# An antibody Fv against a DUF4180 domain-containing protein

Our target, a DUF4180 domain-containing protein from Pseudonocardiaceae: MHTITESHGHRVLTVADDVALGGEDEAVDLIGLAFGEQADVVAVPAELVDERFYELRTRVAGDVVRKFAAYQIRLVVLGDLTGRLAASDSLRAFVYEANRGRDIWFLADRTELDERLRTARETLGRSR

Our starting antibody Fv: VH: EVQLVQSGAEVKKPGSSVKVSCKASGGTSKKYLISWVRQAPGQGLEWMGAILPIYGIRNYAQKFQGRVTITADESTSTAYMELSSLRSEDTAVYYCARIDLDKVALFYWGQGTLVTVSS VL: NFMLTQPHSVSESPGKTVTISCTRSSGSILFYYVQWYQQRPGSAPTTVIYEDKKRPSGVPDRFSGSIDSSSNSASLTISGLKTEDEADYYCQSLDTEHNEVIFGGGTKLTVL

Modelled complex:
């Protein structure tokens, strides 16, 4: 279902094979799970993201990313998006703007995620 | 439908503390956020902090860090905001507001509590 | 922290349309929800728009919200303006860098 790992002081919830990130409802479910696990990062394999997310005219991507930001949980899509980015100028622009920010990242693999987290601040501002 | 009822107005001296309560009725979700927002006379809204009780998560605005404590008592459906080391600039109406996390829920506001800090 | 800049005041006649802007000073407005609150004199705020453009139950459909990425701003539009709409209006968004809720400075709407 999911795994919890630590990376540079961040708790990362990684989604497994039984969840599709398809819209606001699925986003809220993952956010609730992240709160229950005290995770500040939710990582989703690109293949578990609904295809409508990548088609920006559906507005699914915008709705999902804003929901995660509203609850201060960083969303990370992990995987090779080369084909999708080559096919869509709008998706390419969206990913470029997202990766320049702090709250939604599109990264190739876990190694890249770990490096980005090394310099990132905790999104929830939790203290221990 | 959630209704939020806050404790009554208070008059305080500089250097003291105030604790305002916010009691919810009508809500069924345990996944909710309670925010505290204040408004000085003639001024805009200023966020102070929030609590997500079921997960034990608290956030405070940096301006109030060290002076504000936000707590919740689930058994009485009541949230509390305590502000210490009061100054005249803390004279304001203090509001609580609630949203249920697991559904798209309306942001419910309490009626406000006037706190007057006078020397 | 970023700022949300609103006009200090706007005015319009009953039956007309008014638009209140809310400009985000840094970070893209596309990635963060904007809420709108109405506060009548002497009353607590109430939510009139949440998640950019959604209306709570009981809010008339003449209230609408929108986002403009080119100006990095949100707008509250009130059509068919009524005297009961005279109030202060606040936009609000998240500062995820500092884990804070940011309000705009507020706009006083006068219905003449």

Numbering runs sequentially along each chain, without an antibody scheme. Binder residues are marked heavy or light; all others belong to the target.

The site is largely helical. The heavy chain covers Phe35, Gly36 and Tyr71. The light chain reaches a mostly nonpolar patch around Phe94 and Ile104, the loop residues Gln72 and Asp103, and a charged area formed by Glu24, Arg66 and Lys67.

Every structure and outcome here is a computer prediction, with no laboratory measurement behind it.

## Glutamate in place of light Phe31

Checked in silico, glutamate in place of light Phe31 looks like a downgrade from the start. This CDR-L1 ring rests against Val65, Phe94, Glu97, Ala98 and Ile104. The variant cannot be placed reliably, but a negative charge probably suits neither the nonpolar patch nor Glu97.

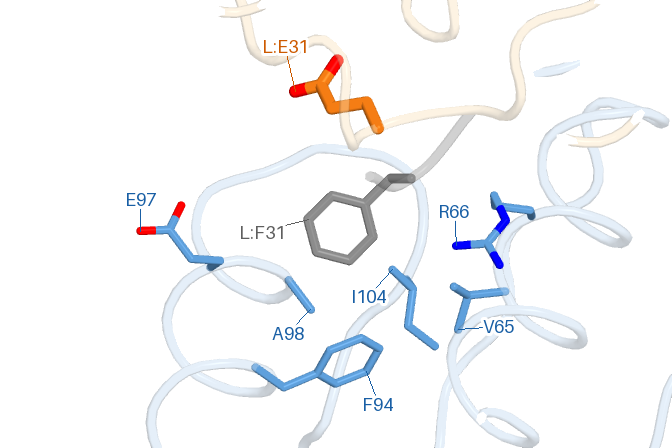
Glutamate (orange) in place of light Phe31 (gray), overlaid on the earlier pose, with target residues including Phe94, Glu97 and Ile104 in blue. Each close-up shows one of several predicted models, with close polar atoms joined by dashes; only those that persist from model to model count as bonds in the text.

## Lysine in place of heavy Tyr55

The binder bearing lysine in place of heavy Tyr55 is predicted to engage less tightly than the start. The CDR-H2 tyrosine lies against Phe35 and Gly36. Lysine leaves the binding geometry uncertain; presumably a flexible, charged chain covers that surface poorly.

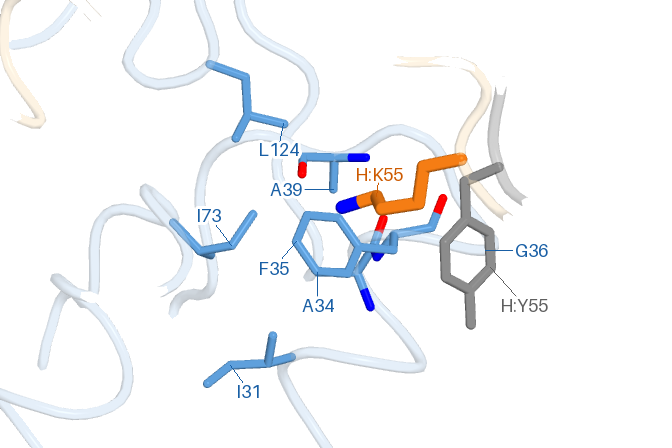
Lysine in place of heavy Tyr55, overlaid on the earlier pose near Phe35 and Gly36.

## Lysine in place of light Tyr32

Given lysine in place of light Tyr32, the design is expected to fall short of the start. This CDR-L1 tyrosine touches Ala69 and Asp103 and hydrogen-bonds to the latter. You might imagine lysine pairing with the aspartate, yet no dependable complex emerges. Opposite charge apparently cannot replace the ring and hydroxyl.

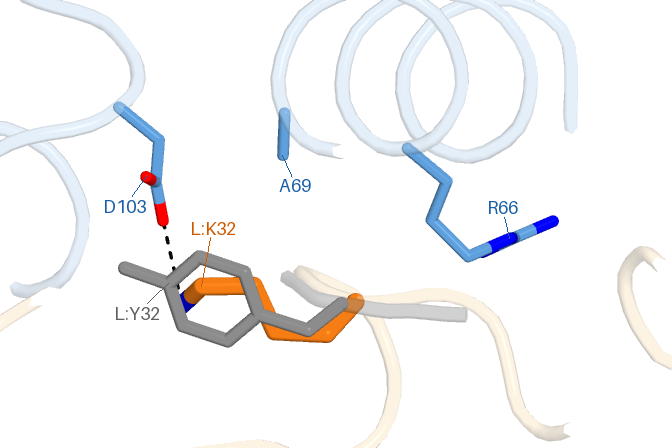
Lysine in place of light Tyr32, with Arg66, Ala69 and Asp103.

## Glutamate in place of light Tyr32

With glutamate in place of light Tyr32, the binder's hold is predicted to loosen. Its placement is unresolved too, so we can only infer that losing the ring and facing Asp103 with another acid is costly. The start remains the running best.

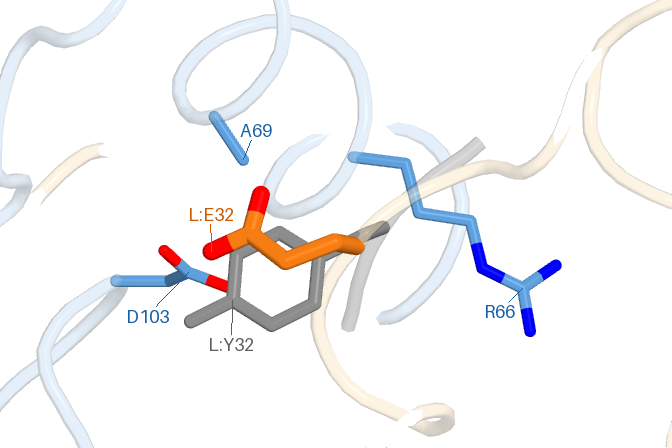
Glutamate in place of light Tyr32, with Arg66, Ala69 and Asp103.

## Valine in place of light Leu94

Think of valine in place of light Leu94 as a large upgrade to predicted binding. In CDR-L3, leucine touches Ala70, whereas valine meets Gln72. Light Thr96 now reaches Ala69, light Tyr33 trades its Ala70 contact for a hydrogen bond to Glu24, and light Leu30 loses its backbone bond to Arg66. The shorter side chain may let the loops settle differently. We carry valine forward.

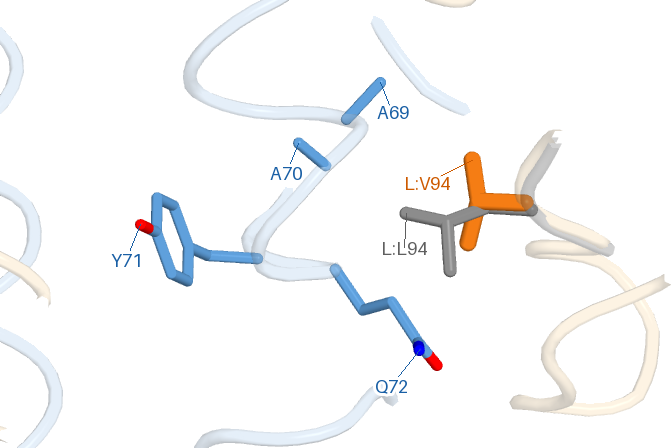
Valine in place of light Leu94, with Ala69, Ala70, Tyr71 and Gln72.

## Methionine in place of heavy Tyr55

In silico, methionine in place of heavy Tyr55 looks like a large downgrade. In the running best, tyrosine covers Gly32, Phe35 and Gly36 and hydrogen-bonds to the Gly32 backbone. Methionine touches Phe35 and Gln38, leaving both glycines, and heavy Ile57 loses Phe35. Glycines expose a helix's backbone, which probably favors a flat ring. Tyrosine stays.

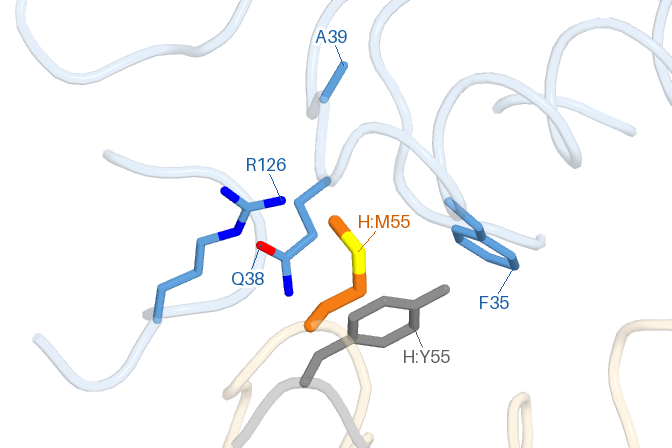
Methionine in place of heavy Tyr55 near Phe35 and Gln38, with the old binder overlaid on the new pose.

## Glutamine in place of heavy Arg58

The binder bearing glutamine in place of heavy Arg58 is modelled to engage about as tightly as the running best. The CDR-H2 arginine sits near Arg128, while glutamine makes no lasting contact. That repulsion seems to cost little, and arginine stays.

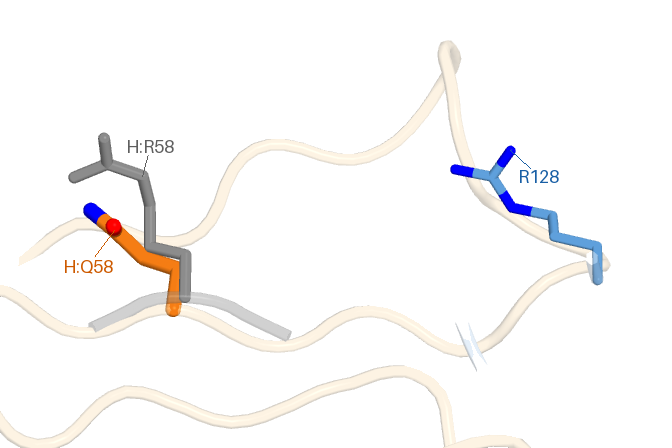
Glutamine in place of heavy Arg58, with Arg128.

## Isoleucine in place of light Leu30

Given isoleucine in place of light Leu30, the design is expected to surpass the running best. Leucine only grazes Arg66. With isoleucine, the backbone hydrogen bond to that residue returns, although light Glu97 loses a salt bridge to Arg102. Branching nearer the backbone may help position CDR-L1. We carry isoleucine forward.

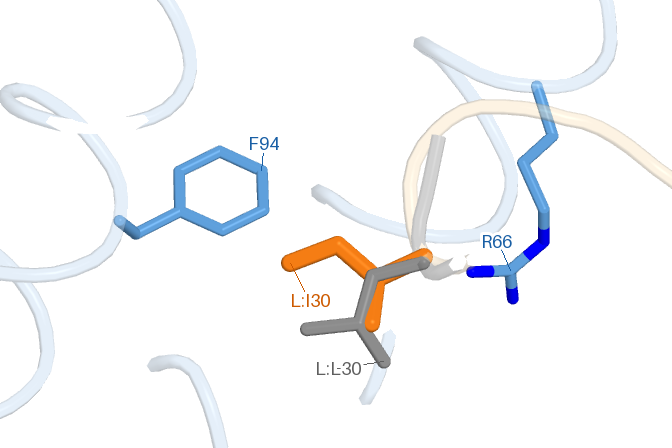
Isoleucine in place of light Leu30, with Arg66 and Phe94.

## Glycine in place of light Asn99

With glycine in place of light Asn99, the predicted grip stays about the same. This CDR-L3 asparagine contacts Gln72 and bonds to the Leu124 backbone; glycine merely brushes Gln72 and Thr123. Heavy Asn59 loses its bond to Gln72, while heavy Arg58 gains a backbone bond with Ser127, perhaps compensating. We keep asparagine.

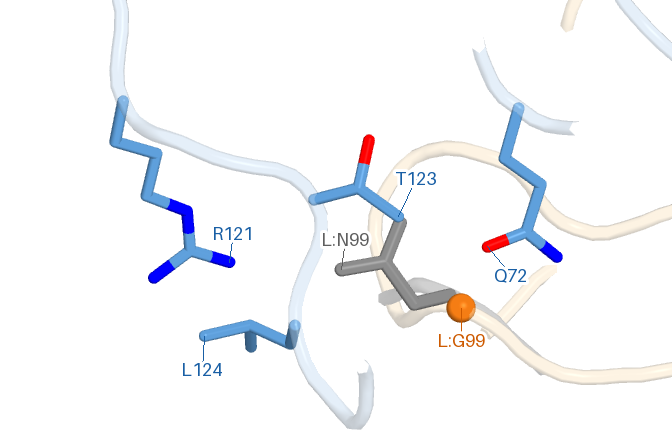
Glycine in place of light Asn99, with Gln72, Thr123 and Leu124.

## Leucine in place of heavy Tyr55

Think of leucine in place of heavy Tyr55 as a large downgrade to computed binding. Leucine retains Phe35 but gives up Gly36, while heavy Ile57 loses Phe35 and light Val94 loses Gln72. Being hydrophobic seems insufficient here, and tyrosine stays.

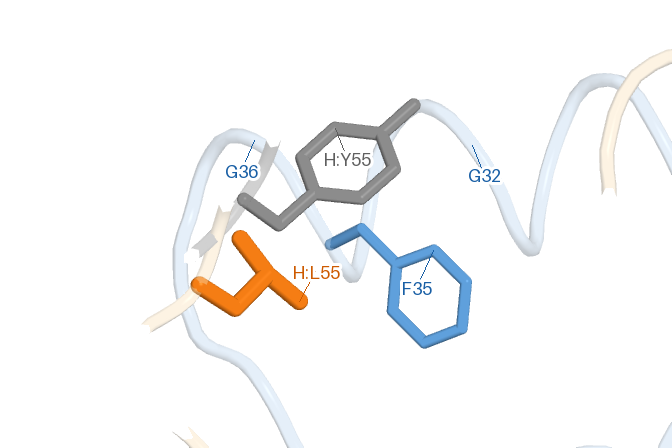
Leucine in place of heavy Tyr55, with Gly32, Phe35 and Gly36.

## Phenylalanine in place of light Thr96

Checked computationally, phenylalanine in place of light Thr96 looks like a downgrade. The CDR-L3 threonine touches Ala69 and hydrogen-bonds to Asp103. The ring adds contacts with Gln72, Ile73 and Arg74, but that bond disappears, as does the one between heavy Asn59 and Gln72. Extra packing apparently fails to repay those losses. Threonine stays.

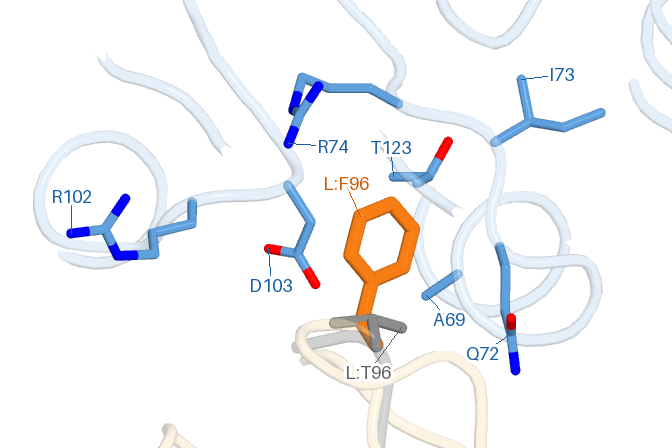
Phenylalanine in place of light Thr96, with Ala69, Gln72, Ile73, Arg74 and Asp103.

## Asparagine in place of heavy Ile99

The binder bearing asparagine in place of heavy Ile99 is predicted to engage more tightly than the running best. In CDR-H3, isoleucine scarcely reaches Tyr71, whereas asparagine hydrogen-bonds to it. Heavy Leu33 also meets Tyr71, and heavy Leu101 gains Val28 and Ile31. A polar partner for the tyrosine plausibly helps its nonpolar neighbors seat. We carry asparagine forward.

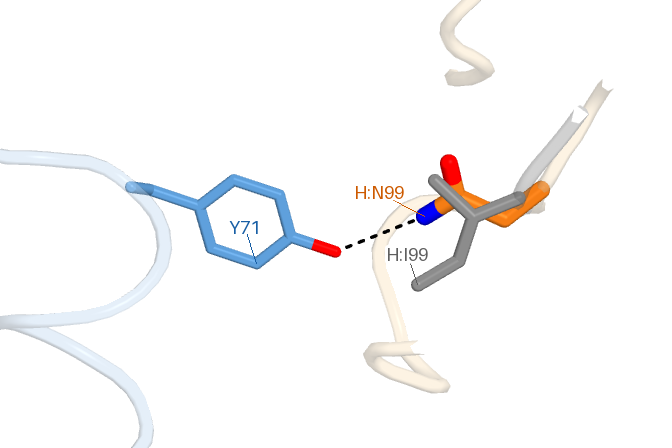
Asparagine in place of heavy Ile99, with Tyr71.

## Alanine in place of light Tyr33

Given alanine in place of light Tyr33, the design is expected to roughly equal the running best. This CDR-L1 tyrosine bonds to the Asp63 backbone and lies along Arg66 and Lys67; alanine keeps only Arg66. The contacts don't explain why so little changes. Tyrosine stays.

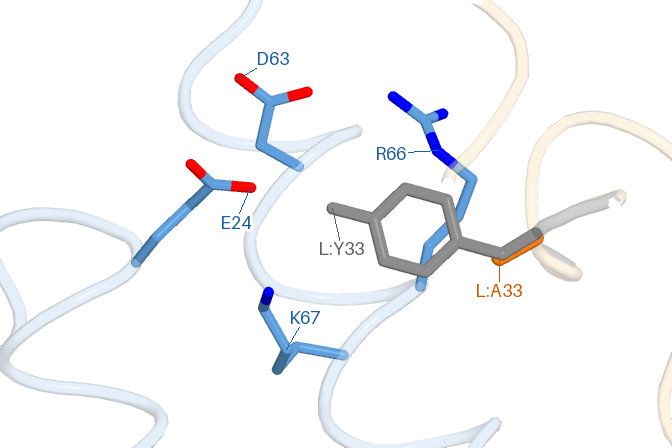
Alanine in place of light Tyr33, with Asp63, Arg66 and Lys67.

## Glutamate in place of light Tyr32, on the current background

With glutamate in place of light Tyr32 in the present running best, the modelled hold loosens. This time we see the acid against Asp103, suggesting repulsion, with tyrosine's hydrogen bond and Ala69 contact gone. Farther away, heavy Leu101 loses Val28 and Ile31. We keep tyrosine.

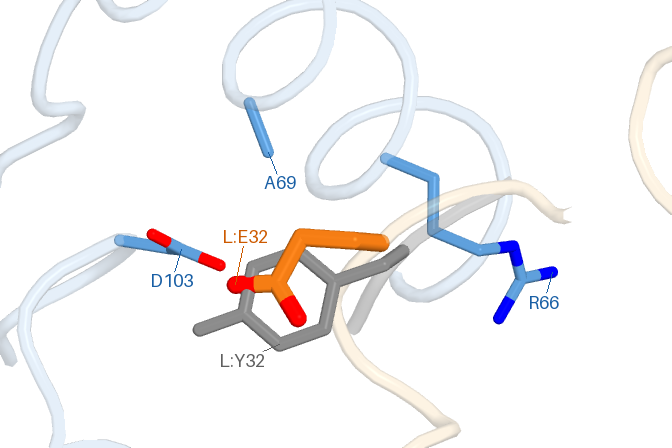
Glutamate in place of light Tyr32, beside Arg66, Ala69 and Asp103.

## Tyrosine in place of light Phe31

Think of tyrosine in place of light Phe31 as a downgrade to predicted binding. Phenylalanine contacts Phe94, Glu97, Ala98 and Ile104, while tyrosine touches only Val65. The patch may lack room or a partner for the hydroxyl. Phenylalanine stays.

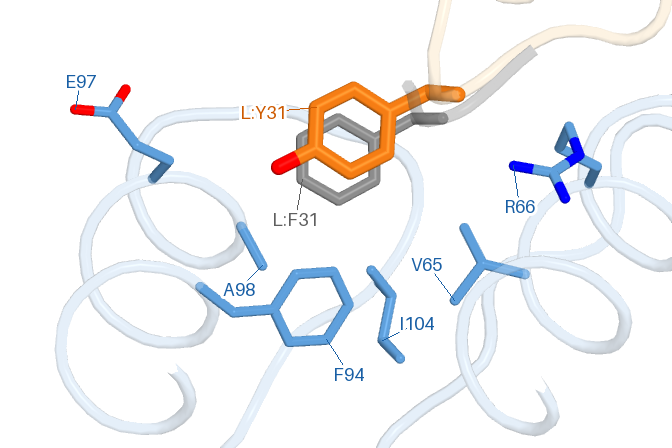
Tyrosine in place of light Phe31, with Val65, Phe94, Glu97, Ala98 and Ile104.

## What this target wants

The overall best design combines light Val94, light Ile30 and heavy Asn99, and is predicted to bind far better than the start, with a confidently modelled interface.

Its sequence: VH: EVQLVQSGAEVKKPGSSVKVSCKASGGTSKKYLISWVRQAPGQGLEWMGAILPIYGIRNYAQKFQGRVTITADESTSTAYMELSSLRSEDTAVYYCARNDLDKVALFYWGQGTLVTVSS VL: NFMLTQPHSVSESPGKTVTISCTRSSGSIIFYYVQWYQQRPGSAPTTVIYEDKKRPSGVPDRFSGSIDSSSNSASLTISGLKTEDEADYYCQSVDTEHNEVIFGGGTKLTVL

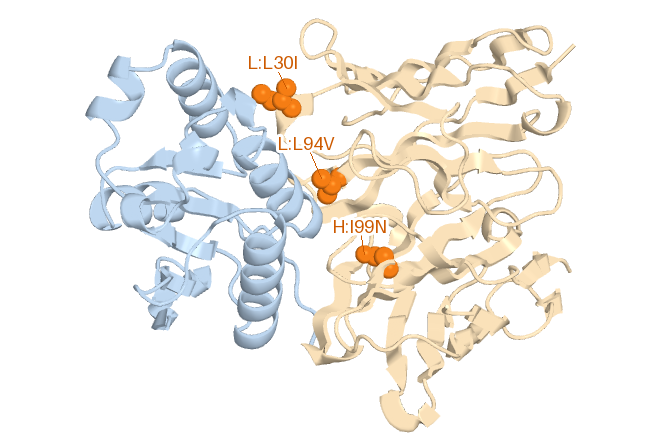
The whole final complex, with the target pale blue, the binder pale orange and side chains that differ from the start as orange spheres.

The predictions favor three aromatic anchors: tyrosine at heavy 55 over Gly32, Phe35 and Gly36; phenylalanine at light 31 against the Phe94 patch; and tyrosine at light 32, bonded to Asp103. Around them, they favor beta-branched residues, valine at light 94 and isoleucine at light 30, and small hydrogen-bonding ones, threonine at light 96 for Asp103 and asparagine at heavy 99 for Tyr71. Heavy 58, light 33 and light 99 each tolerate the one substitution tried.

They argue against charge at the anchors, methionine or leucine at heavy 55, a hydroxyl on the light 31 ring, and a bulky ring at light 96.